Mutating a nanobody against a CheY-like protein

The target is a CheY-like chemotaxis protein from Dyella.

Target sequence: MSAESPNADIGDQQPPRPRVLVVEDQDDVRAILCAMLEELGFEVMSAINADVAHALLAAGGRFDLLLTDVNMPGSFDGAQLAFLAREIDPNMMIVVASGRIDEAAGRLPADLSILRKPFGLEELVAVVGNRRHRPDEQASDVVA

Starting nanobody, numbered sequentially along the chain: EVQLVESGGGLVQAGGSLRLSCVASGITLENEALAWYRQPPGNERDWVATILRRRTSYADSVKGRFTVSRDNAKNTLYLQMNSLEPEDTATYYCWDYYNDIWGQGTLVTVSS

This is the structural model for those sequences.
Amino acid sequence: MSAESPNADIGDQQPPRPRVLVVEDQDDVRAILCAMLEELGFEVMSAINADVAHALLAAGGRFDLLLTDVNMPGSFDGAQLAFLAREIDPNMMIVVASGRIDEAAGRLPADLSILRKPFGLEELVAVVGNRRHRPDEQASDVVA
Amino acid sequence: EVQLVESGGGLVQAGGSLRLSCVASGITLENEALAWYRQPPGNERDWVATILRRRTSYADSVKGRFTVSRDNAKNTLYLQMNSLEPEDTATYYCWDYYNDIWGQGTLVTVSS
């Protein structure tokens, strides 16, 4: 009597997959980036430019990670998107991808990660690490 | 160094099938992001398909007709092309994203 669990048991539940927004204008590169992040266990949504990405964030889209190319055509670029994304959700992890890191570094907010393109799964794991979820899911810091 | 060599191109009738191969040396393909591109005569290279591990993606123009796959034991990338159309006539290239290395290409001609 004390051991039954009539509902779907906890062993079948998966933790929620972390969500990523991938921003890349080139179809081929976007397909590769999405595949890499899916391989790392992310639920992936993509945008073809910074305008679409910003609209998703402004509409209340919630993501654990933003991965954006720096230089993209549109009303604004990936560097501007990074600034806006930090304003919208200060807990979201932001990674920017650039073929020219020296050119990108002066145009970006502080405290974000930069990946040199091209990169593989190993480089992506090194940047994302084990921080797959938002920091506010850590409750131990407030124990009094 | 790293080399990719395509093969399997040739002349085929419309509606036919062809399998392209891309053999790698100097690199192990198993965990690489790999792609097929094609360059129609006098045109730019167009993306065709991508594979990473078990995940695949296709350009809209080839979905349902082309299948990308990899044989890790042979270190070989494949493109199975079915229901070929004259518009599929192109030189086909394989590409390794991380190393930015292209093969030399294999010509596919689809006659009507």

All structures and binding effects described here are computed, not measured.

Is the Leu52Glu, Arg53Ile mutant, altered in the nanobody's CDR2 loop, predicted to bind better than the starting design?

Prediction: No, far worse. Leu52 originally rests against the target's Ala35, Met36 and Leu121, while Arg53 forms a salt bridge with target Glu39. The mutant cannot be placed reliably, plausibly because it puts an acid on a greasy patch and removes Glu39's partner. The starting sequence remains the working design.

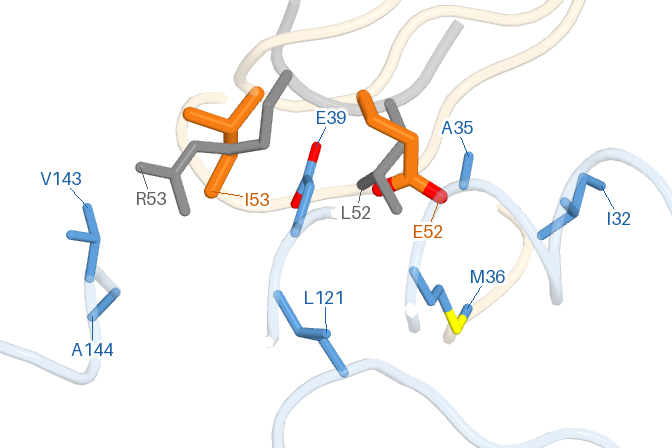
Leu52Glu and Arg53Ile near Ala35, Met36, Glu39 and Leu121, with old side chains gray, new ones orange and target residues blue. Each close-up shows one of several predicted models, with close polar atoms joined by dashes; the description keeps to bonds found in a majority of the models.

Does Ala33Trp with Leu52Asp damage binding?

Prediction: It does, severely. Ala33, in CDR1, touches Ile32 on a target helix. No trustworthy complex emerges, but tryptophan may be too bulky there, and aspartate seems ill suited to Leu52's nonpolar surroundings.

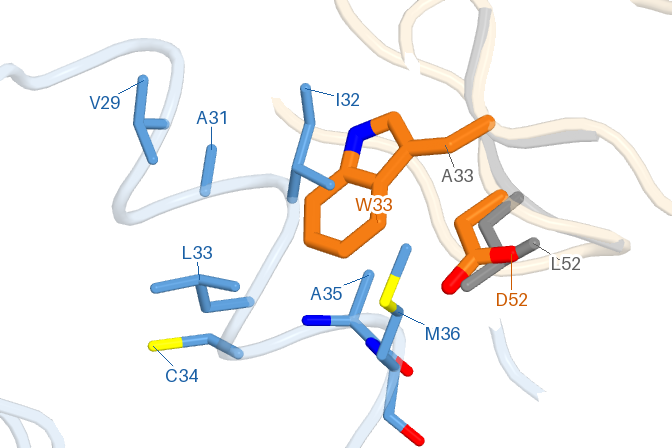
Ala33Trp and Leu52Asp overlaid on the working design's pose, near target Ile32, Ala35 and Met36.

Is Thr50Ala with Arg53Tyr favorable or unfavorable for binding?

Prediction: Unfavorable. Alanine shortens a CDR2 side chain that meets target Ile32, and tyrosine cannot form the salt bridge to target Glu39. Either could matter, though the new binding geometry is uncertain.

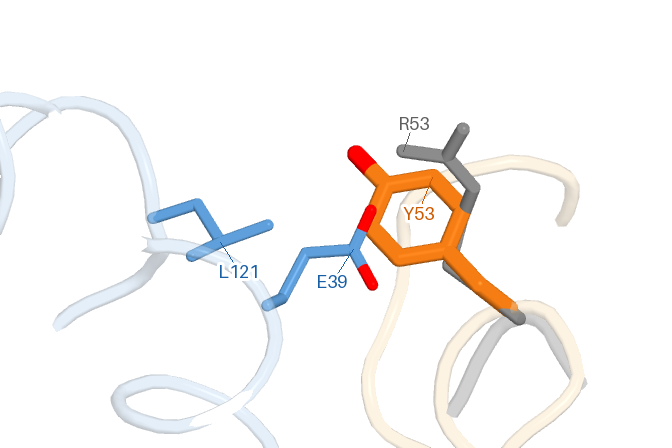
Arg53Tyr with target Glu39 and Leu121.

Is the Arg55Tyr, Tyr97Phe mutant expected to be the better binder?

Prediction: No, much worse. Arg55, in CDR2, forms salt bridges with the target's Glu38 and Glu39, and Tyr97, in CDR3, contacts its Ile32, Met36 and Pro118. With no dependable model of the mutant, a ring fitting poorly beside the acids and the loss of Tyr97's hydroxyl are both possible causes.

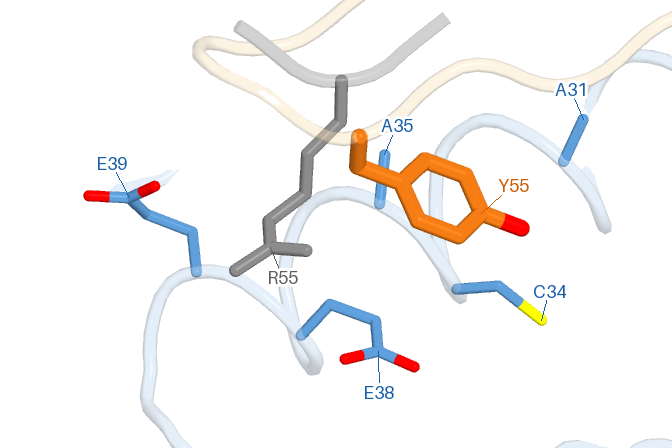
Arg55Tyr with target Ala35, Glu38 and Glu39.

Do Tyr97Ile and Tyr98Ile harm binding?

Prediction: They do; binding suffers greatly. Tyr98 lies along the target's Phe119 and Gly120 and hydrogen-bonds to its Glu123. Two shorter, branched side chains may not span the surface the rings covered, although their placement is unresolved.

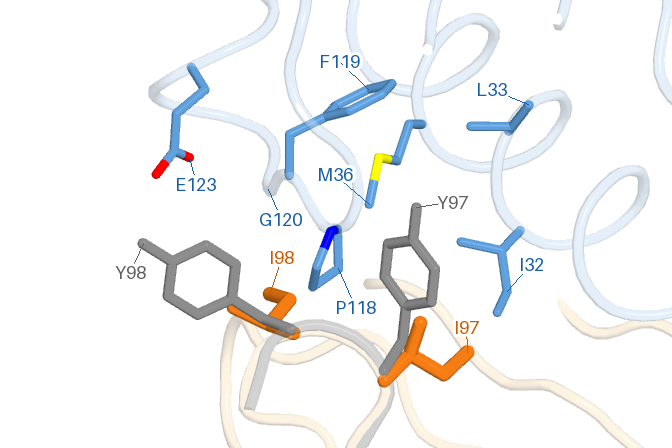
Tyr97Ile and Tyr98Ile overlaid on the working design's pose, near target Ile32, Pro118, Phe119 and Glu123.

Is Arg55His with Tyr98Leu favorable or unfavorable?

Prediction: Favorable, and this becomes the working design. His55 stays against target Ala35, Glu38 and Glu39, replacing the salt bridges with hydrogen bonds, while the nanobody's Arg54 picks up a salt bridge to Glu39. Leu98 gives up the bond to target Glu123 and settles against the target loop from Pro118 to Gly120. Both sites seem to accommodate more compact side chains, but neither mutation can be credited alone.

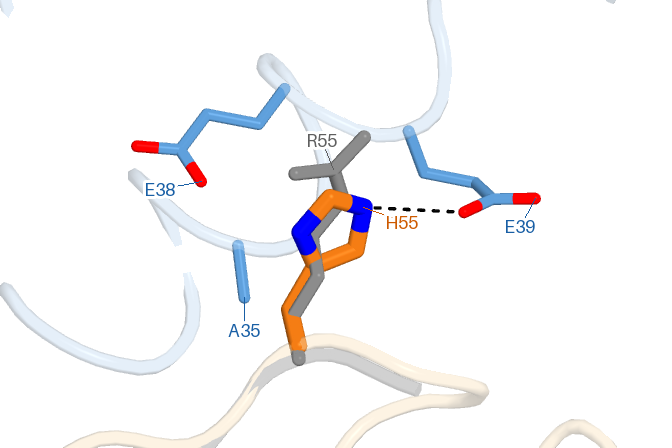
Arg55His with target Ala35, Glu38 and Glu39.

Is the Ala33Pro, Tyr97Arg mutant predicted to bind better?

Prediction: No, far worse. Both original residues touch target Ile32, and the mutant finds no convincing way to sit. Proline may distort CDR1, while arginine brings a charge to a largely hydrophobic site.

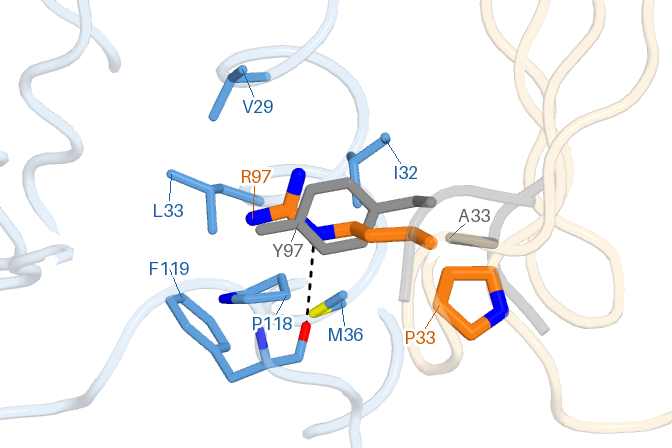
Ala33Pro and Tyr97Arg with target Ile32, Met36 and Pro118.

Does Arg53Lys with Tyr97Ile damage binding?

Prediction: It does, badly. The new contacts are unclear. Lysine keeps the positive charge that paired with target Glu39, so suspicion falls on losing the ring between target Ile32 and Pro118, though the two effects are not separated.

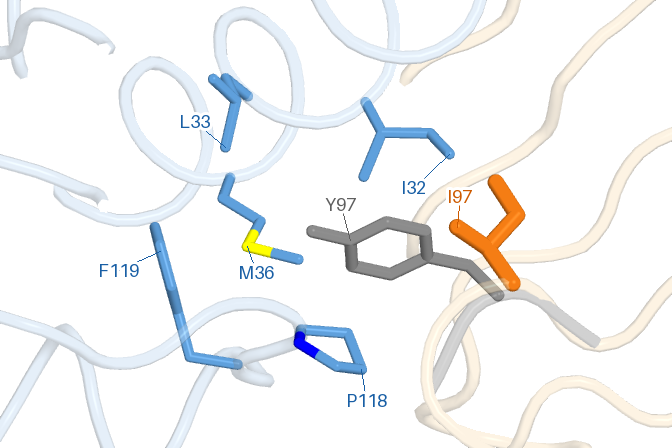
Tyr97Ile overlaid on the working design's pose, near target Ile32, Met36 and Pro118.

Does Thr50Val with Tyr97Phe help or hurt binding?

Prediction: It hurts greatly. Each mutation removes a hydroxyl from a residue touching target Ile32 while roughly preserving its shape. Without a reliable structure, the contacts do not explain so large a drop.

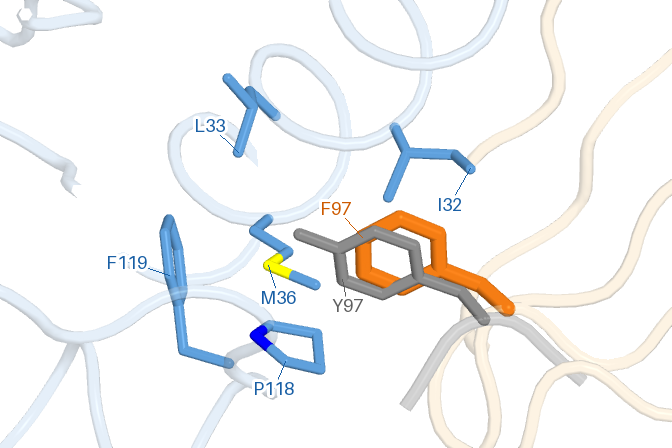
Tyr97Phe with target Ile32, Met36 and Pro118.

Is the Tyr97Trp, Asn99Asp mutant expected to be the better binder?

Prediction: Yes, and both mutations join the working design. Trp97 keeps target Ile32 and Pro118, trades Met36 for Val29, and hydrogen-bonds to the backbone of target Phe119. A broad ring carrying a hydrogen-bond donor appears to suit this site. Position 99, also in CDR3, makes no lasting target contact before or after, so tryptophan is the likelier contributor, though it is not tested alone.

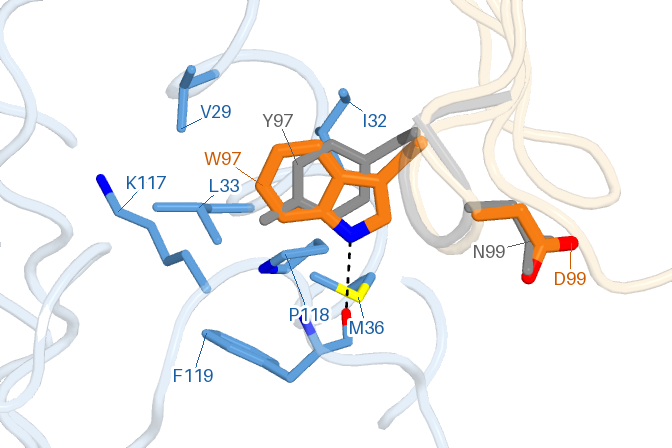
Tyr97Trp and Asn99Asp with target Val29, Ile32, Pro118 and Phe119.

Do Leu52Met and Arg53Ile harm binding?

Prediction: They do, by a wide margin. Met52 touches the same target residues as leucine. Ile53 still meets target Glu39 but cannot form a salt bridge, and the nanobody's His55 also loses its hydrogen bond to that acid. Depriving a carboxylate of polar partners is probably costly, and methionine's flexibility may add to the penalty.

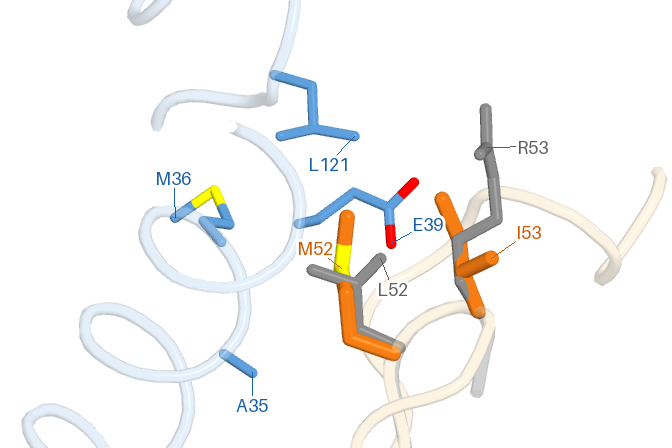
Leu52Met and Arg53Ile with target Ala35, Met36, Glu39 and Leu121.

Is Thr50Val with Arg53Asn favorable or unfavorable?

Prediction: Favorable, and the working design takes both. Val50 keeps target Ile32 and adds Ala31, a nonpolar match. Asn53 replaces the salt bridge to target Glu39 with a hydrogen bond, and Asn31 in the nanobody's CDR1 now reaches target Leu121. A neutral polar partner for Glu39 seems sufficient. Valine's presence here also suggests that Tyr97Phe was the problem in their earlier pairing, although the background has changed.

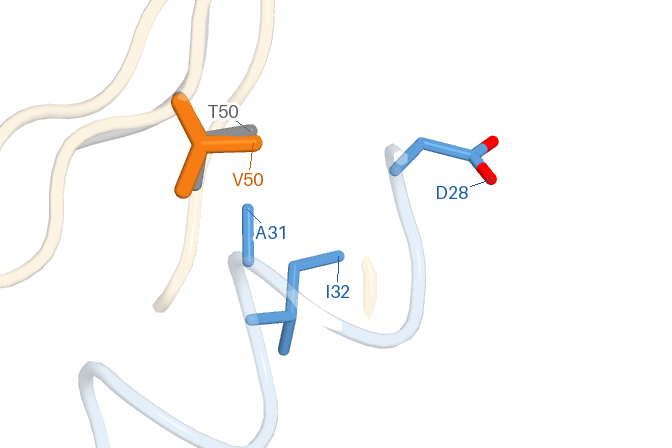
Thr50Val with target Asp28, Ala31 and Ile32.

Is the His55Asn, Leu98Ile mutant predicted to bind better?

Prediction: No, about the same, so the working design stands. Asn55 loses histidine's packing against the target's two glutamates but retains its Ala35 contact and a hydrogen bond to Glu39. Ile98 keeps target Phe119 and Gly120 and adds Pro118. Both swaps may be tolerated, or their effects may cancel.

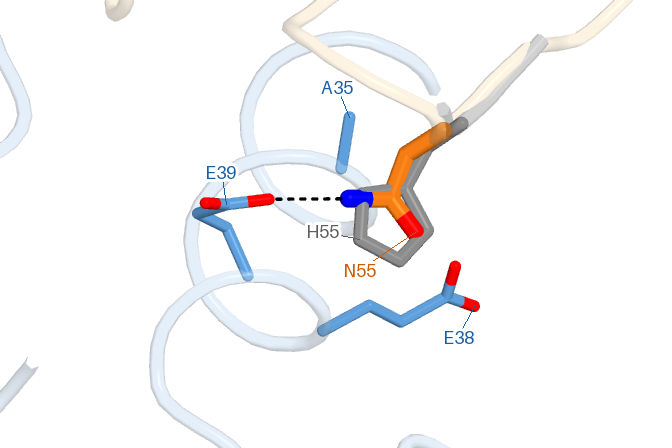
His55Asn with target Ala35, Glu38 and Glu39.

Does Asn53Ser with Leu98Tyr damage binding?

Prediction: It does; binding suffers. Ser53 still hydrogen-bonds to target Glu39 but no longer nestles against it, and the nanobody's Asn31 loses target Leu121. Tyr98 recovers the bond to target Glu123 and shifts from Gly120 to Pro118. That extra hydrogen bond apparently does not make up for the packing lost.

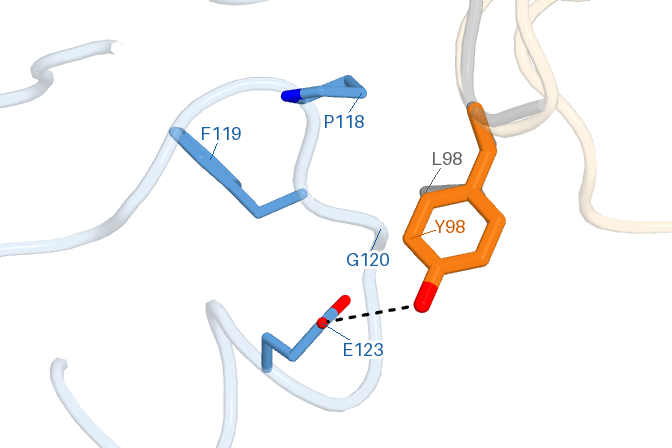
Leu98Tyr with target Pro118, Phe119, Gly120 and Glu123.

Is Leu52Met with Leu98Phe favorable or unfavorable?

Prediction: Strongly unfavorable. Met52 retains leucine's contacts and adds target Glu39, while Phe98 exchanges target Gly120 for Pro118. These modest shifts do not explain the size of the loss; leucine's shape may simply fit better at one or both sites.

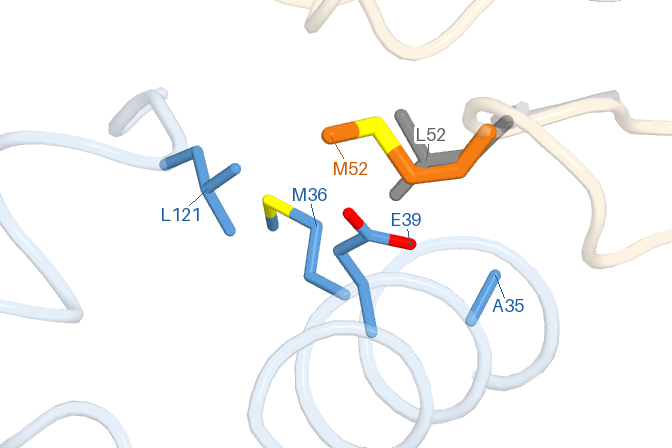
Leu52Met with target Ala35, Met36, Glu39 and Leu121.

Is the Trp95Leu, Trp97Gln mutant expected to be the better binder?

Prediction: No, much worse. Trp95, in CDR3, leans on target Ile32, whereas Leu95 has no consistent contact. Gln97 keeps only Ile32, losing target Val29, Lys117, Pro118 and the backbone bond to Phe119. Removing both large rings probably leaves this surface poorly covered.

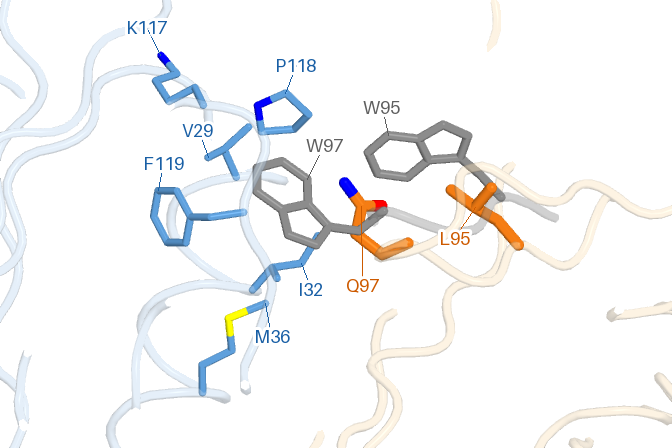
Trp95Leu and Trp97Gln with target Val29, Ile32, Lys117, Pro118 and Phe119.

Do Trp95Val and Trp97Phe harm binding?

Prediction: They do, severely. Val95 loses target Ile32. Phe97 touches Asp28, Val29 and Ile32 on the target helix but lets go of the Lys117 to Phe119 loop, and its ring has no donor for the backbone bond. The nanobody's Asn31 also loses target Leu121. Hydrophobic character without reach appears insufficient.

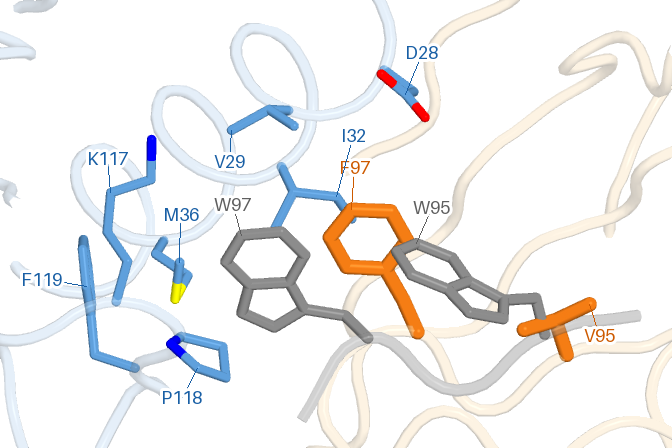
Trp95Val and Trp97Phe with target Asp28, Val29, Ile32 and Phe119.

Is His55Arg with Trp97Tyr favorable or unfavorable?

Prediction: Unfavorable. Both mutations restore starting residues. Arg55 regains its salt bridges to target Glu38 and Glu39, but Tyr97 holds only target Ile32 and Pro118, without the bond to Phe119. The charge pairs seem unable to replace what tryptophan supplies.

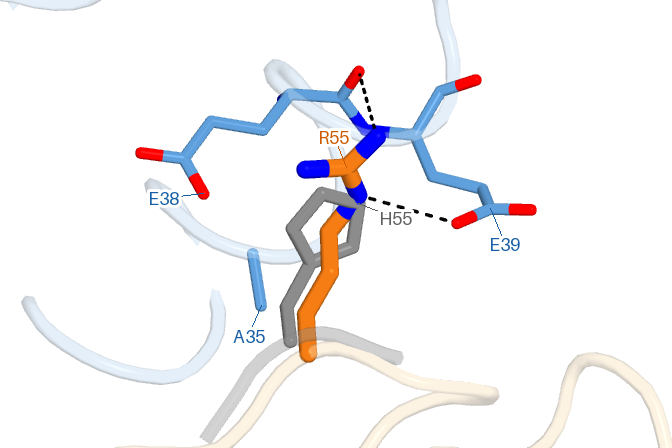
His55Arg with target Ala35, Glu38 and Glu39.

The best design overall carries Thr50Val, Arg53Asn, Arg55His, Tyr97Trp, Tyr98Leu and Asn99Asp. It is predicted to bind far better than the start, with a confidently modeled interface.

Final sequence: EVQLVESGGGLVQAGGSLRLSCVASGITLENEALAWYRQPPGNERDWVAVILNRHTSYADSVKGRFTVSRDNAKNTLYLQMNSLEPEDTATYYCWDWLDDIWGQGTLVTVSS

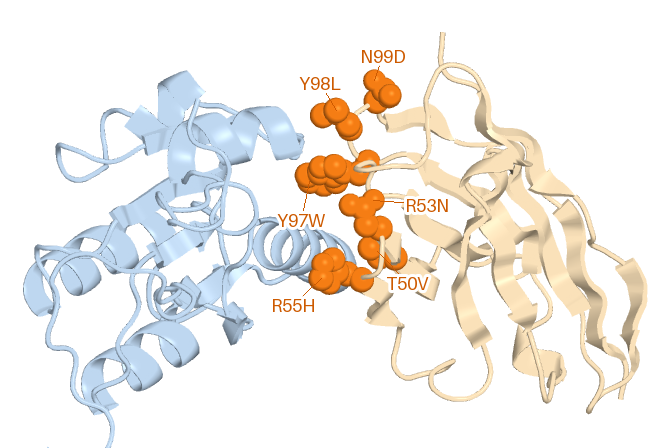
The whole final complex, with the target pale blue, the nanobody pale orange and side chains that differ from the start as orange spheres.

The predictions favor a binder that covers the hydrophobic face of the target's helix and reaches the neighboring loop. On the nanobody, that means a small nonpolar valine at 50 and tryptophans at 95 and 97 around target Ile32, with Trp97 also bonding to the loop's backbone. Leucine is favored at 52, and leucine or perhaps isoleucine at 98. The framework's Tyr37 and Trp47, never mutated, add contacts around target Asp28.

Beside target Glu38 and Glu39, the predictions favor hydrogen-bonding side chains, which need not be charged: asparagine at nanobody position 53, and histidine or perhaps asparagine at 55. They disfavor acids or methionine at 52, isoleucine at 53, tryptophan or proline at 33, aromatic rings at 98, and smaller replacements for Trp95 and Trp97. Because every mutant changes two positions, each single-position preference remains an inference.